Reading a minibinder interface one round at a time

The target, an anaerobic benzoate catabolism transcriptional regulator from Clostridia, or possibly one domain of it: MEYFEILGIIVCEMRKEKKMSRKTLAMETGYSSTQIGRLERGKIKNPAYKMIAEIENVLDINMRSEIENFANKSDDKIAGIYKN

The starting binder, an 84-residue minibinder: MSEEEEELYNVIWQLYLMKYYLIFMKKHLKKGGLKEPIEAVKAGVEERREIKEKAAKSASDEELIKEAEASLSSALELIRELES

Predicted starting complex, target first:
Amino acid sequence: MEYFEILGIIVCEMRKEKKMSRKTLAMETGYSSTQIGRLERGKIKNPAYKMIAEIENVLDINMRSEIENFANKSDDKIAGIYKN
Amino acid sequence: MSEEEEELYNVIWQLYLMKYYLIFMKKHLKKGGLKEPIEAVKAGVEERREIKEKAAKSASDEELIKEAEASLSSALELIRELES
């Protein structure tokens, strides 16, 4: 797993938790569905702050808090995916 | 906001992501599995250092520059701690 893939996992999880389609998130943020999909799949190596800020605003989340929560999770499913 | 300030926000954000990625990987990897994650983050931190230095030459927001420097130092401190 690469360091930029964590963000994609969080965005996908939070979007689904809010019951929002990728298309809707794209329309509300002003990014394309393709760009949102690439972010969620961890294909954007260095995500720009502006892109993250728009996603935060649309999903009504604090991304720093969500990253901290993700990093501190002890969920065995998540841990099993990235164990060496 | 200027392009230089935007780049400094990008640097701060991306270093934050790298830091919490290492915290996550430390919690979920077996002993000795951190070498590749650490090397990838070191490369990313070095790239961010170069971007920060270039942006800081033209940026006028001294507090933002100091925040970017602190973020860089925080990431390097974590790397040092994990390698010890």

The site includes the target's first residues (M1 to L7), a loop leading into a helix (K45 to E56), and a helical stretch from M63 to D75. The binder meets it mainly with helix 1. All structures and binding outcomes here come from computer prediction, and none is measured. Each round makes changes to the incumbent, the best binder so far. Residues belong to the binder unless marked as the target's.

Round 1. Does the Q14N+L17A variant outperform the incumbent at binding?

Prediction: No, it underperforms. Both changes shorten helix 1 side chains. N14 still touches target N46 but lacks the glutamine's hydrogen bond to the target P47 backbone, and A17 cannot reach target L7. Either loss could outweigh a new hydrogen bond from Y20 to target E68.

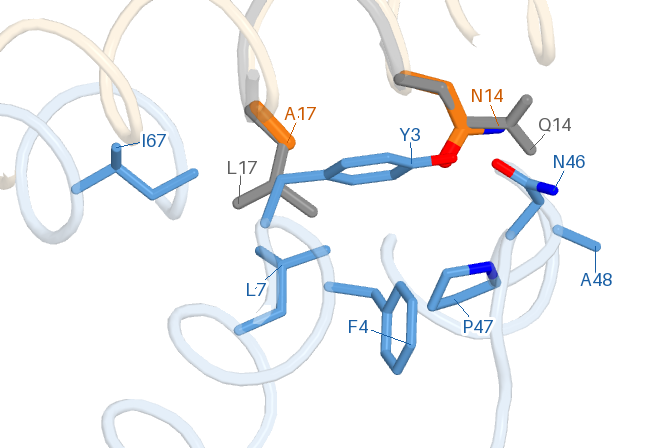
Q14N+L17A near target L7, N46 and P47, with old side chains gray, new ones orange and target residues blue. Dashes in these pictures mark polar contacts in a single prediction; only those that persist from model to model count as bonds in the text.

Round 2. Is M18Y+R48S enhancing, neutral or detrimental for affinity?

Prediction: Detrimental. On helix 1, Y18 rests against target Y3 as methionine does. On helix 2, serine gives up the arginine's faint contact with target Y3 and N46. Y16 also loses target I67, while L29 gains target Y82. No single cause stands out.

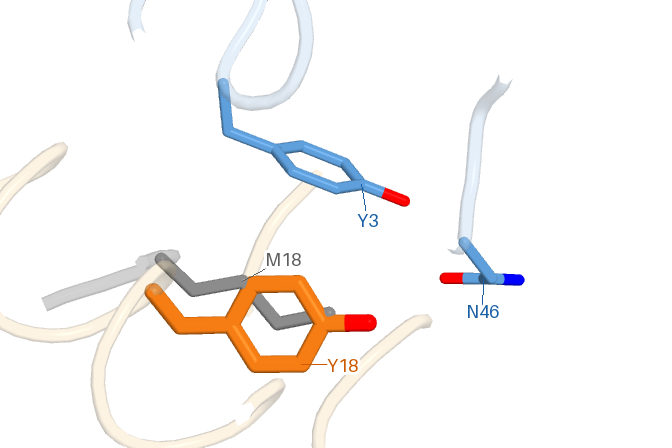
M18Y beside target Y3 and N46.

Round 3. Would the binder bind better or worse after Y16K+E67Q?

Prediction: Far worse, with no reliable placement on the target. Y16 in helix 1 lies against target R64, I67 and E68, hydrogen-bonding to E68 and the R64 backbone. Lysine removes the ring and brings positive charge near that arginine, while E67Q removes a nearby negative charge from helix 3. Both may hurt.

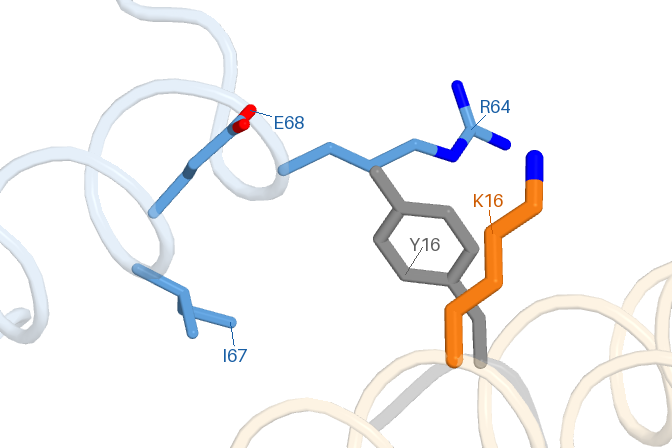
Y16K among target R64, I67 and E68.

Round 4. Does L17W+L29W outperform the incumbent?

Prediction: No, it binds less well. W17 reaches beyond target L7 to Y3, M63 and I67, and W29, in a loop, settles against target Y82. However, W13 loses target L7 and I67, and Y16 loses its backbone hydrogen bond. The bulky ring at 17 may crowd its neighbors.

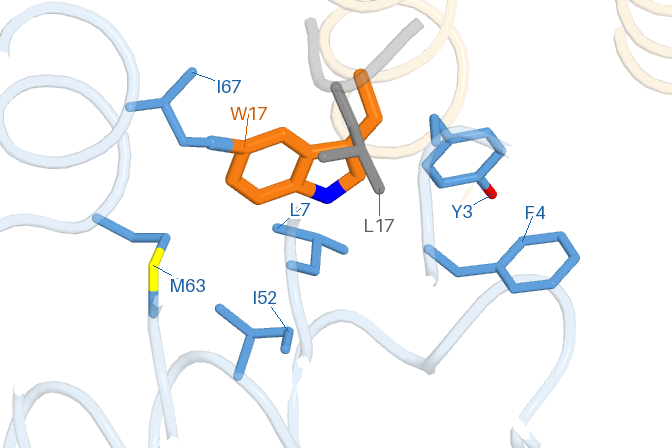
L17W among target Y3, L7, M63 and I67.

Round 5. Is the effect of E6D+Y21E+K27A+L29N enhancing, neutral or detrimental?

Prediction: Strongly detrimental, and the complex becomes uncertain. E6 and L29 only graze the target, whereas K27 hydrogen-bonds to the target N72 backbone and Y21 covers target M1, E2, Y3 and I6. Trading that helix 1 ring for an acid beside target E2 is a plausible cause, though not an isolated one.

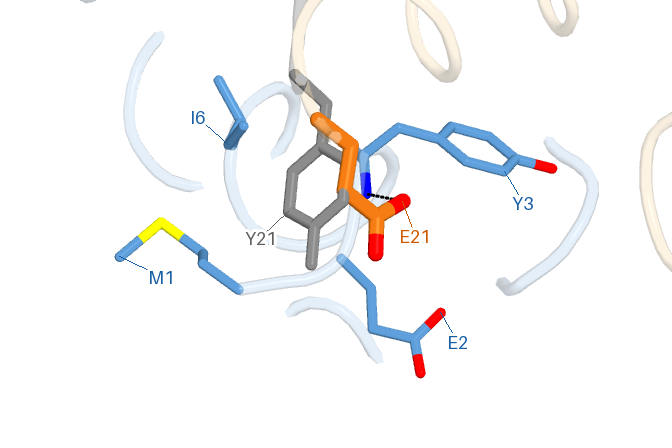
Y21E beside target M1, E2, Y3 and I6.

Round 6. Would binding be better or worse after M18F+G44Q?

Prediction: Neither, it should be similar. F18 keeps the contact with target Y3, and Q44 on helix 2 adds packing and a hydrogen bond to that ring, which glycine leaves untouched. Possibly offsetting this, Q14 loses its backbone hydrogen bond and F24 loses target Y82. The incumbent stays.

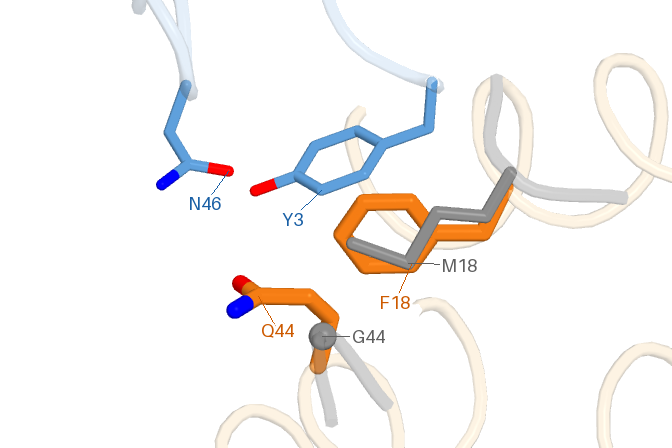
M18F+G44Q beside target Y3 and N46.

Round 7. Does K19Y+G44A outperform the incumbent?

Prediction: Yes, and it becomes the incumbent. Position 19 on helix 1 has no lasting target contact either way. A44 sets a methyl group against target Y3, and alanine generally steadies a helix better than glycine, so this may be the useful change. I23 gains target A71, although Q14 and Y16 lose hydrogen bonds to target P47 and E68, respectively.

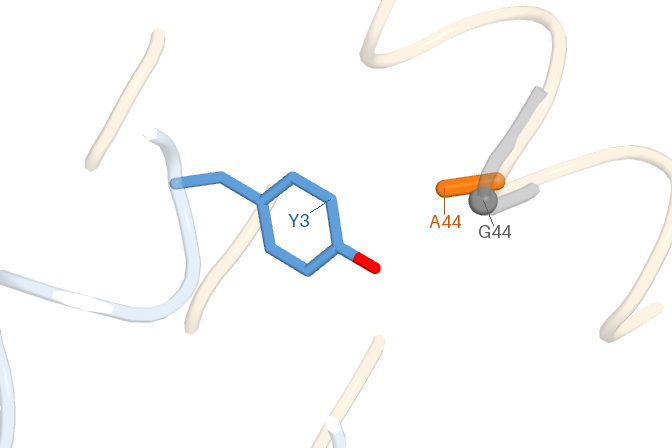
G44A beside target Y3.

Round 8. Is Y16N+R48D enhancing, neutral or detrimental for affinity?

Prediction: Strongly detrimental, leaving no dependable binding arrangement. Asparagine is probably too small and polar to replace the ring against target R64 and I67. The other change reverses the charge of R48, which in this incumbent hydrogen-bonds to target N46.

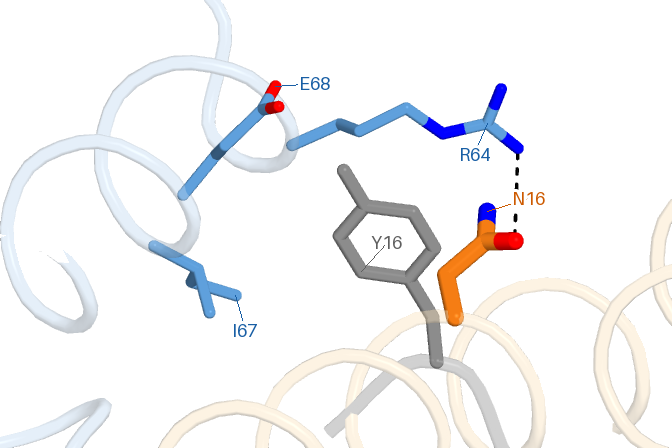
Y16N among target R64, I67 and E68.

Round 9. Would the binder bind better or worse after Y16S+K27L?

Prediction: Worse. S16 hydrogen-bonds to target R64 but supplies none of the ring's packing, and L17 loses target I67. Late in helix 1, L27 still touches target N72, but its hydrocarbon side chain cannot replace the lysine's hydrogen bond to that backbone. Both changes give something up.

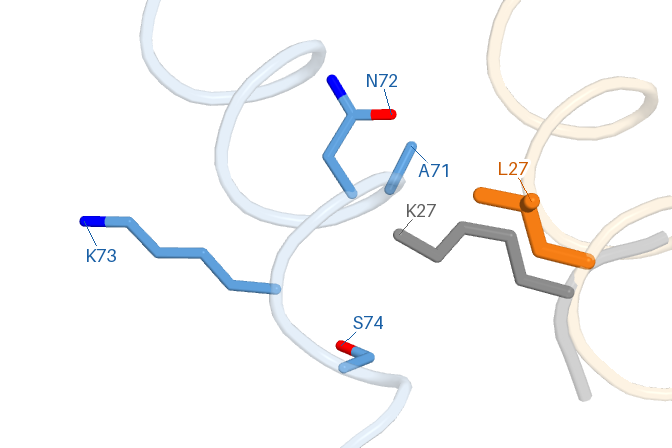
K27L near target A71, N72, K73 and S74.

Round 10. Does Y21K+R48K outperform the incumbent?

Prediction: No, it falls far short, and its position on the target is unresolved. R48K keeps the positive charge near target N46, while Y21K removes the ring from target E2, Y3 and I6. Variants with either charge at 21 have now fared badly, suggesting that the ring matters more than charge.

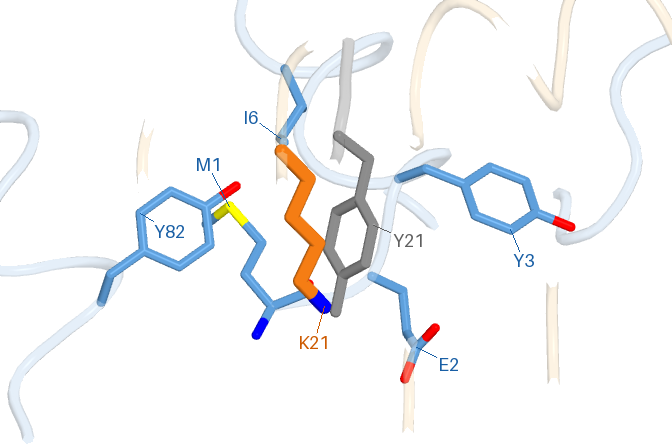
Y21K beside target M1, E2, Y3 and I6.

Round 11. Is Q14L+E46A enhancing, neutral or detrimental?

Prediction: Enhancing, so both changes carry forward. L14 lies against target N46 as glutamine does, and position 46 on helix 2 stays clear of the target. L17 gains target Y3, while H28 loses a hydrogen bond to the target K73 backbone. These small shifts leave the gain largely unexplained.

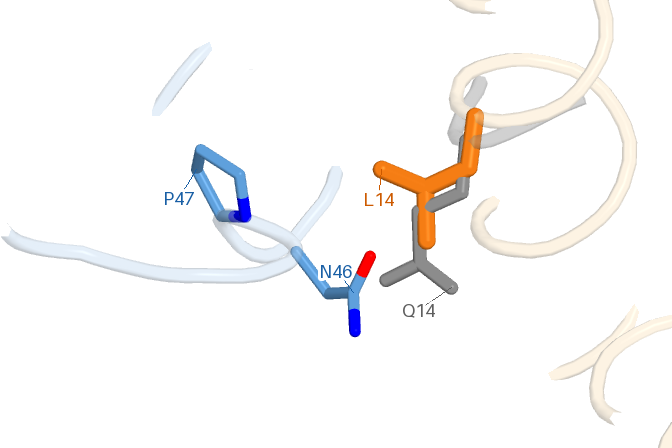
Q14L beside target N46 and P47.

Round 12. Would binding be better or worse after L14F+I23V+A44V+E67D?

Prediction: Far worse. F14 adds target P47 to its contact with N46, V44 still meets target Y3, and V23 remains peripheral. The shorter D67 loses the glutamate's salt bridge to target R64, while Y16 loses target I67 and Y21 loses target M1. Extra bulk may shift the binder, and valine suits helices less than alanine does.

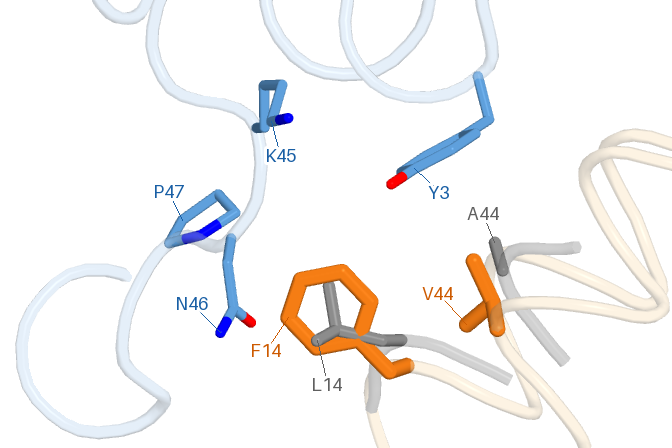
L14F+A44V near target Y3, N46 and P47.

Round 13. Does Y9V+W13L+Y21M+L29Y outperform the incumbent?

Prediction: No, it does far worse, and no convincing complex forms. Helix 1 loses aromatic rings at Y9, against target Y49; at W13, against target Y49, I52, M63 and I67; and at Y21, against the target's first residues. L29Y alters the loop contact with target Y82. Lost packing is a likely cause, but no one change can be blamed.

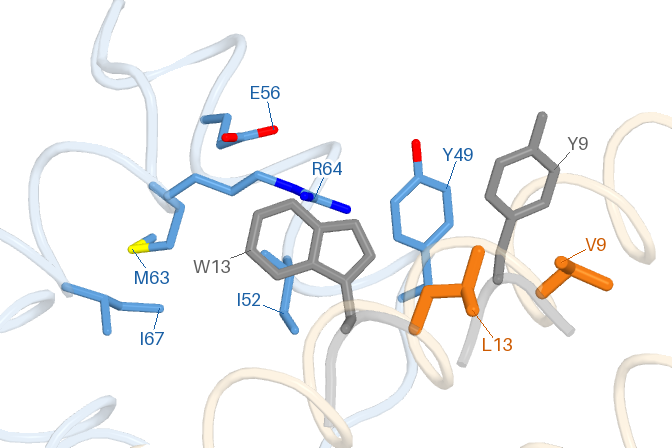
W13L+Y9V, laid onto the earlier design's pose, near target Y49, I52, M63 and I67.

Round 14. Is Y9R+R48K enhancing, neutral or detrimental for affinity?

Prediction: Neutral, so the incumbent stays. Arginine's long side chain lies against target Y49 in place of the tyrosine, and K48 skims target N46 as R48 does. E6 loses its salt bridge to target K50 at little apparent cost. Tolerance of R48K here points toward Y21K as the problem in round 10.

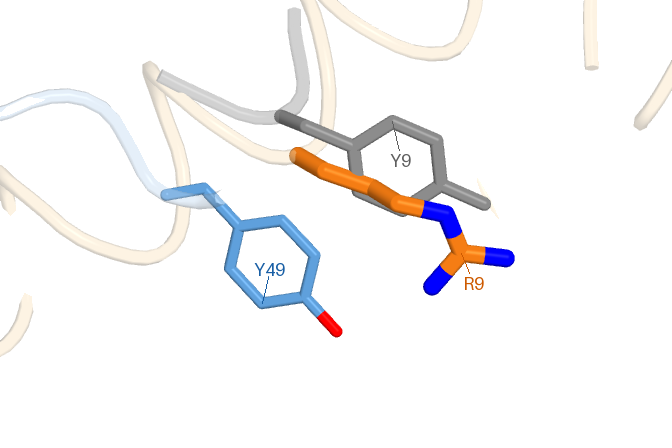
Y9R beside target Y49.

Round 15. Would the binder bind better or worse after Y9W+Y16F+Y21A+A40L?

Prediction: Far worse, with no trustworthy placement. W9 enlarges the ring facing target Y49, F16 drops a hydroxyl near target R64, and L40 adds bulk on helix 2 near target E2. Y21A removes the most side chain and is the leading suspect, given the other variants lacking Y21.

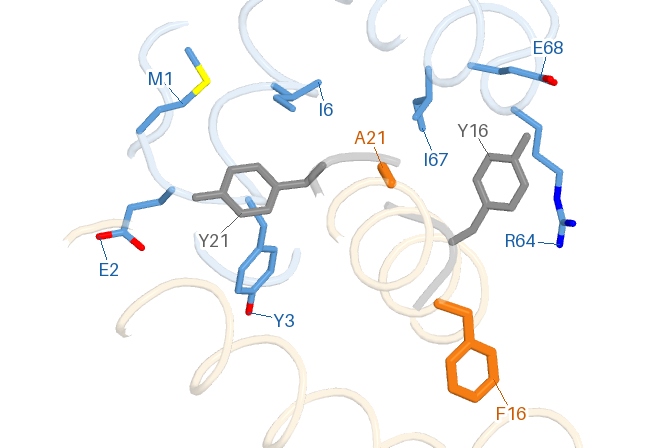
Y21A+Y16F, laid onto the earlier design's pose, near target M1, Y3, I6, R64 and I67.

Round 16. Does N10Y+I23P outperform the incumbent?

Prediction: No, it underperforms badly, and the binding mode is uncertain. N10 hydrogen-bonds to the target Y49 backbone, where tyrosine may be too large. I23 only brushes target A71 and N72, but proline lacks a backbone NH and could kink helix 1. Either change might suffice.

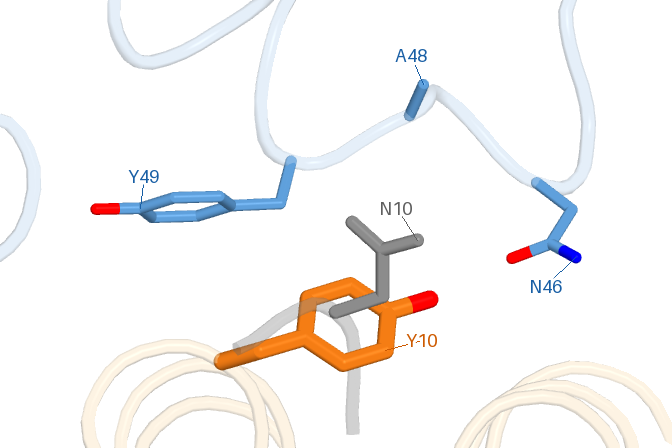
N10Y near target N46, A48 and Y49.

Round 17. Is Y16G+F24L enhancing, neutral or detrimental?

Prediction: Strongly detrimental, without a credible docked structure. Glycine removes the side chain covering target R64 and I67 and tends to loosen a helix. Further along helix 1, leucine offers less surface than F24 to the largely nonpolar patch of target M1, I6, F70, A71 and I78.

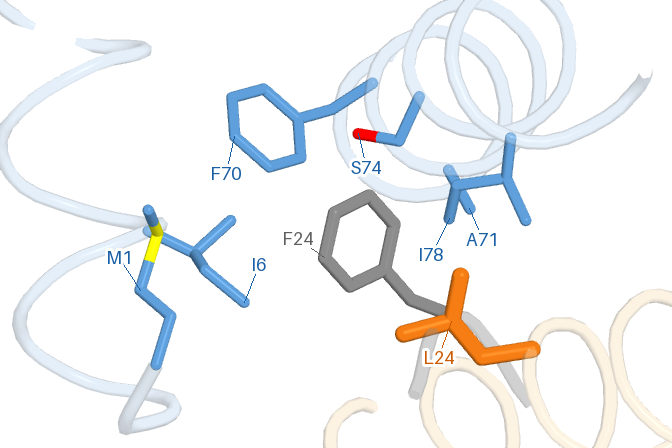
F24L among target M1, I6, F70, A71 and I78.

Round 18. Would binding be better or worse after K27R+A40K?

Prediction: Better, and this variant takes over as incumbent. R27 trades the lysine's hydrogen bond to target N72 for bonds to the target A71 and S74 backbones, and forms a salt bridge with target D75. K40 forms a salt bridge with target E2, which alanine scarcely reaches. Both pair a positive group with a target acid, so both may contribute.

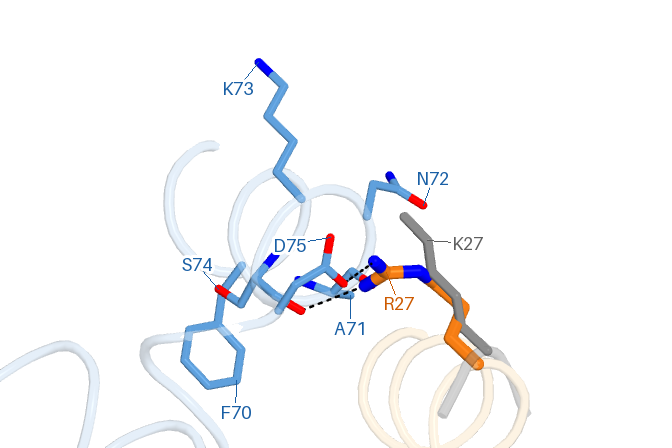
K27R near target A71, N72, S74 and D75.

Round 19. Does W13I+L14Q+Y20A+F24Y outperform the incumbent?

Prediction: Yes, it outperforms, and all these helix 1 changes are kept. I13 retains target M63 and I67 but gives up the tryptophan's contacts with target L7, P47, Y49 and I52. Q14 returns and hydrogen-bonds to target N46. A20 largely withdraws from target I67, E68 and A71, and Y24 lies against target M1, F70 and S74.

Elsewhere, the binder's M1 and E6 gain target Y49 and Y9 hydrogen-bonds to target E56, although Y16 loses its backbone hydrogen bond. Smaller side chains may let the helix settle differently, but the contacts do not single out a cause.

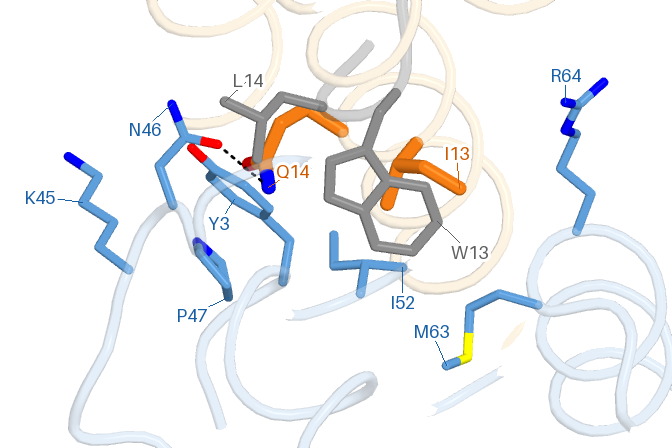
W13I+L14Q near target N46, P47, I52 and M63.

The best design overall comes from round 19 and is predicted to bind far better than the starting binder, with a confidently modelled interface. Its net changes are W13I+K19Y+Y20A+F24Y+K27R+A40K+G44A+E46A.

The final sequence: MSEEEEELYNVIIQLYLMYAYLIYMKRHLKKGGLKEPIEKVKAAVAERREIKEKAAKSASDEELIKEAEASLSSALELIRELES

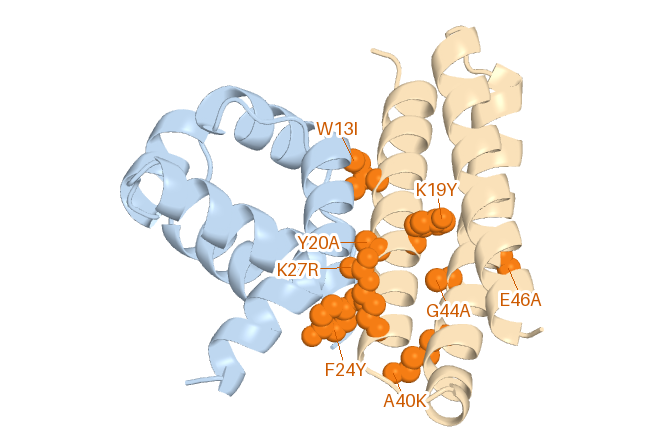
The whole final complex, with the target pale blue, the binder pale orange and side chains that differ from the start as orange spheres.

For this target, the predictions favor a helix 1 that keeps Y21 over target M1, E2, Y3 and I6, and Y16 along target R64, I67 and E68. Every variant replacing either does worse, though always with other changes present. They also favor medium-sized nonpolar side chains at 13 and 17 against target I67 and its neighbors, an aromatic ring at 24 against target M1 and F70, and a small residue at 20.

Around this core, the favored design has N10 and Q14 hydrogen-bonding to the target loop, Y9 against target Y49, and M18 and A44 against target Y3. Its charges complement the target's: R27 with target D75, K40 with target E2, and E67 with target R64. The predictions argue against losing the tyrosines at 16 and 21, making 17 very small or very large, shortening the acid at 67, and putting proline or glycine into helix 1.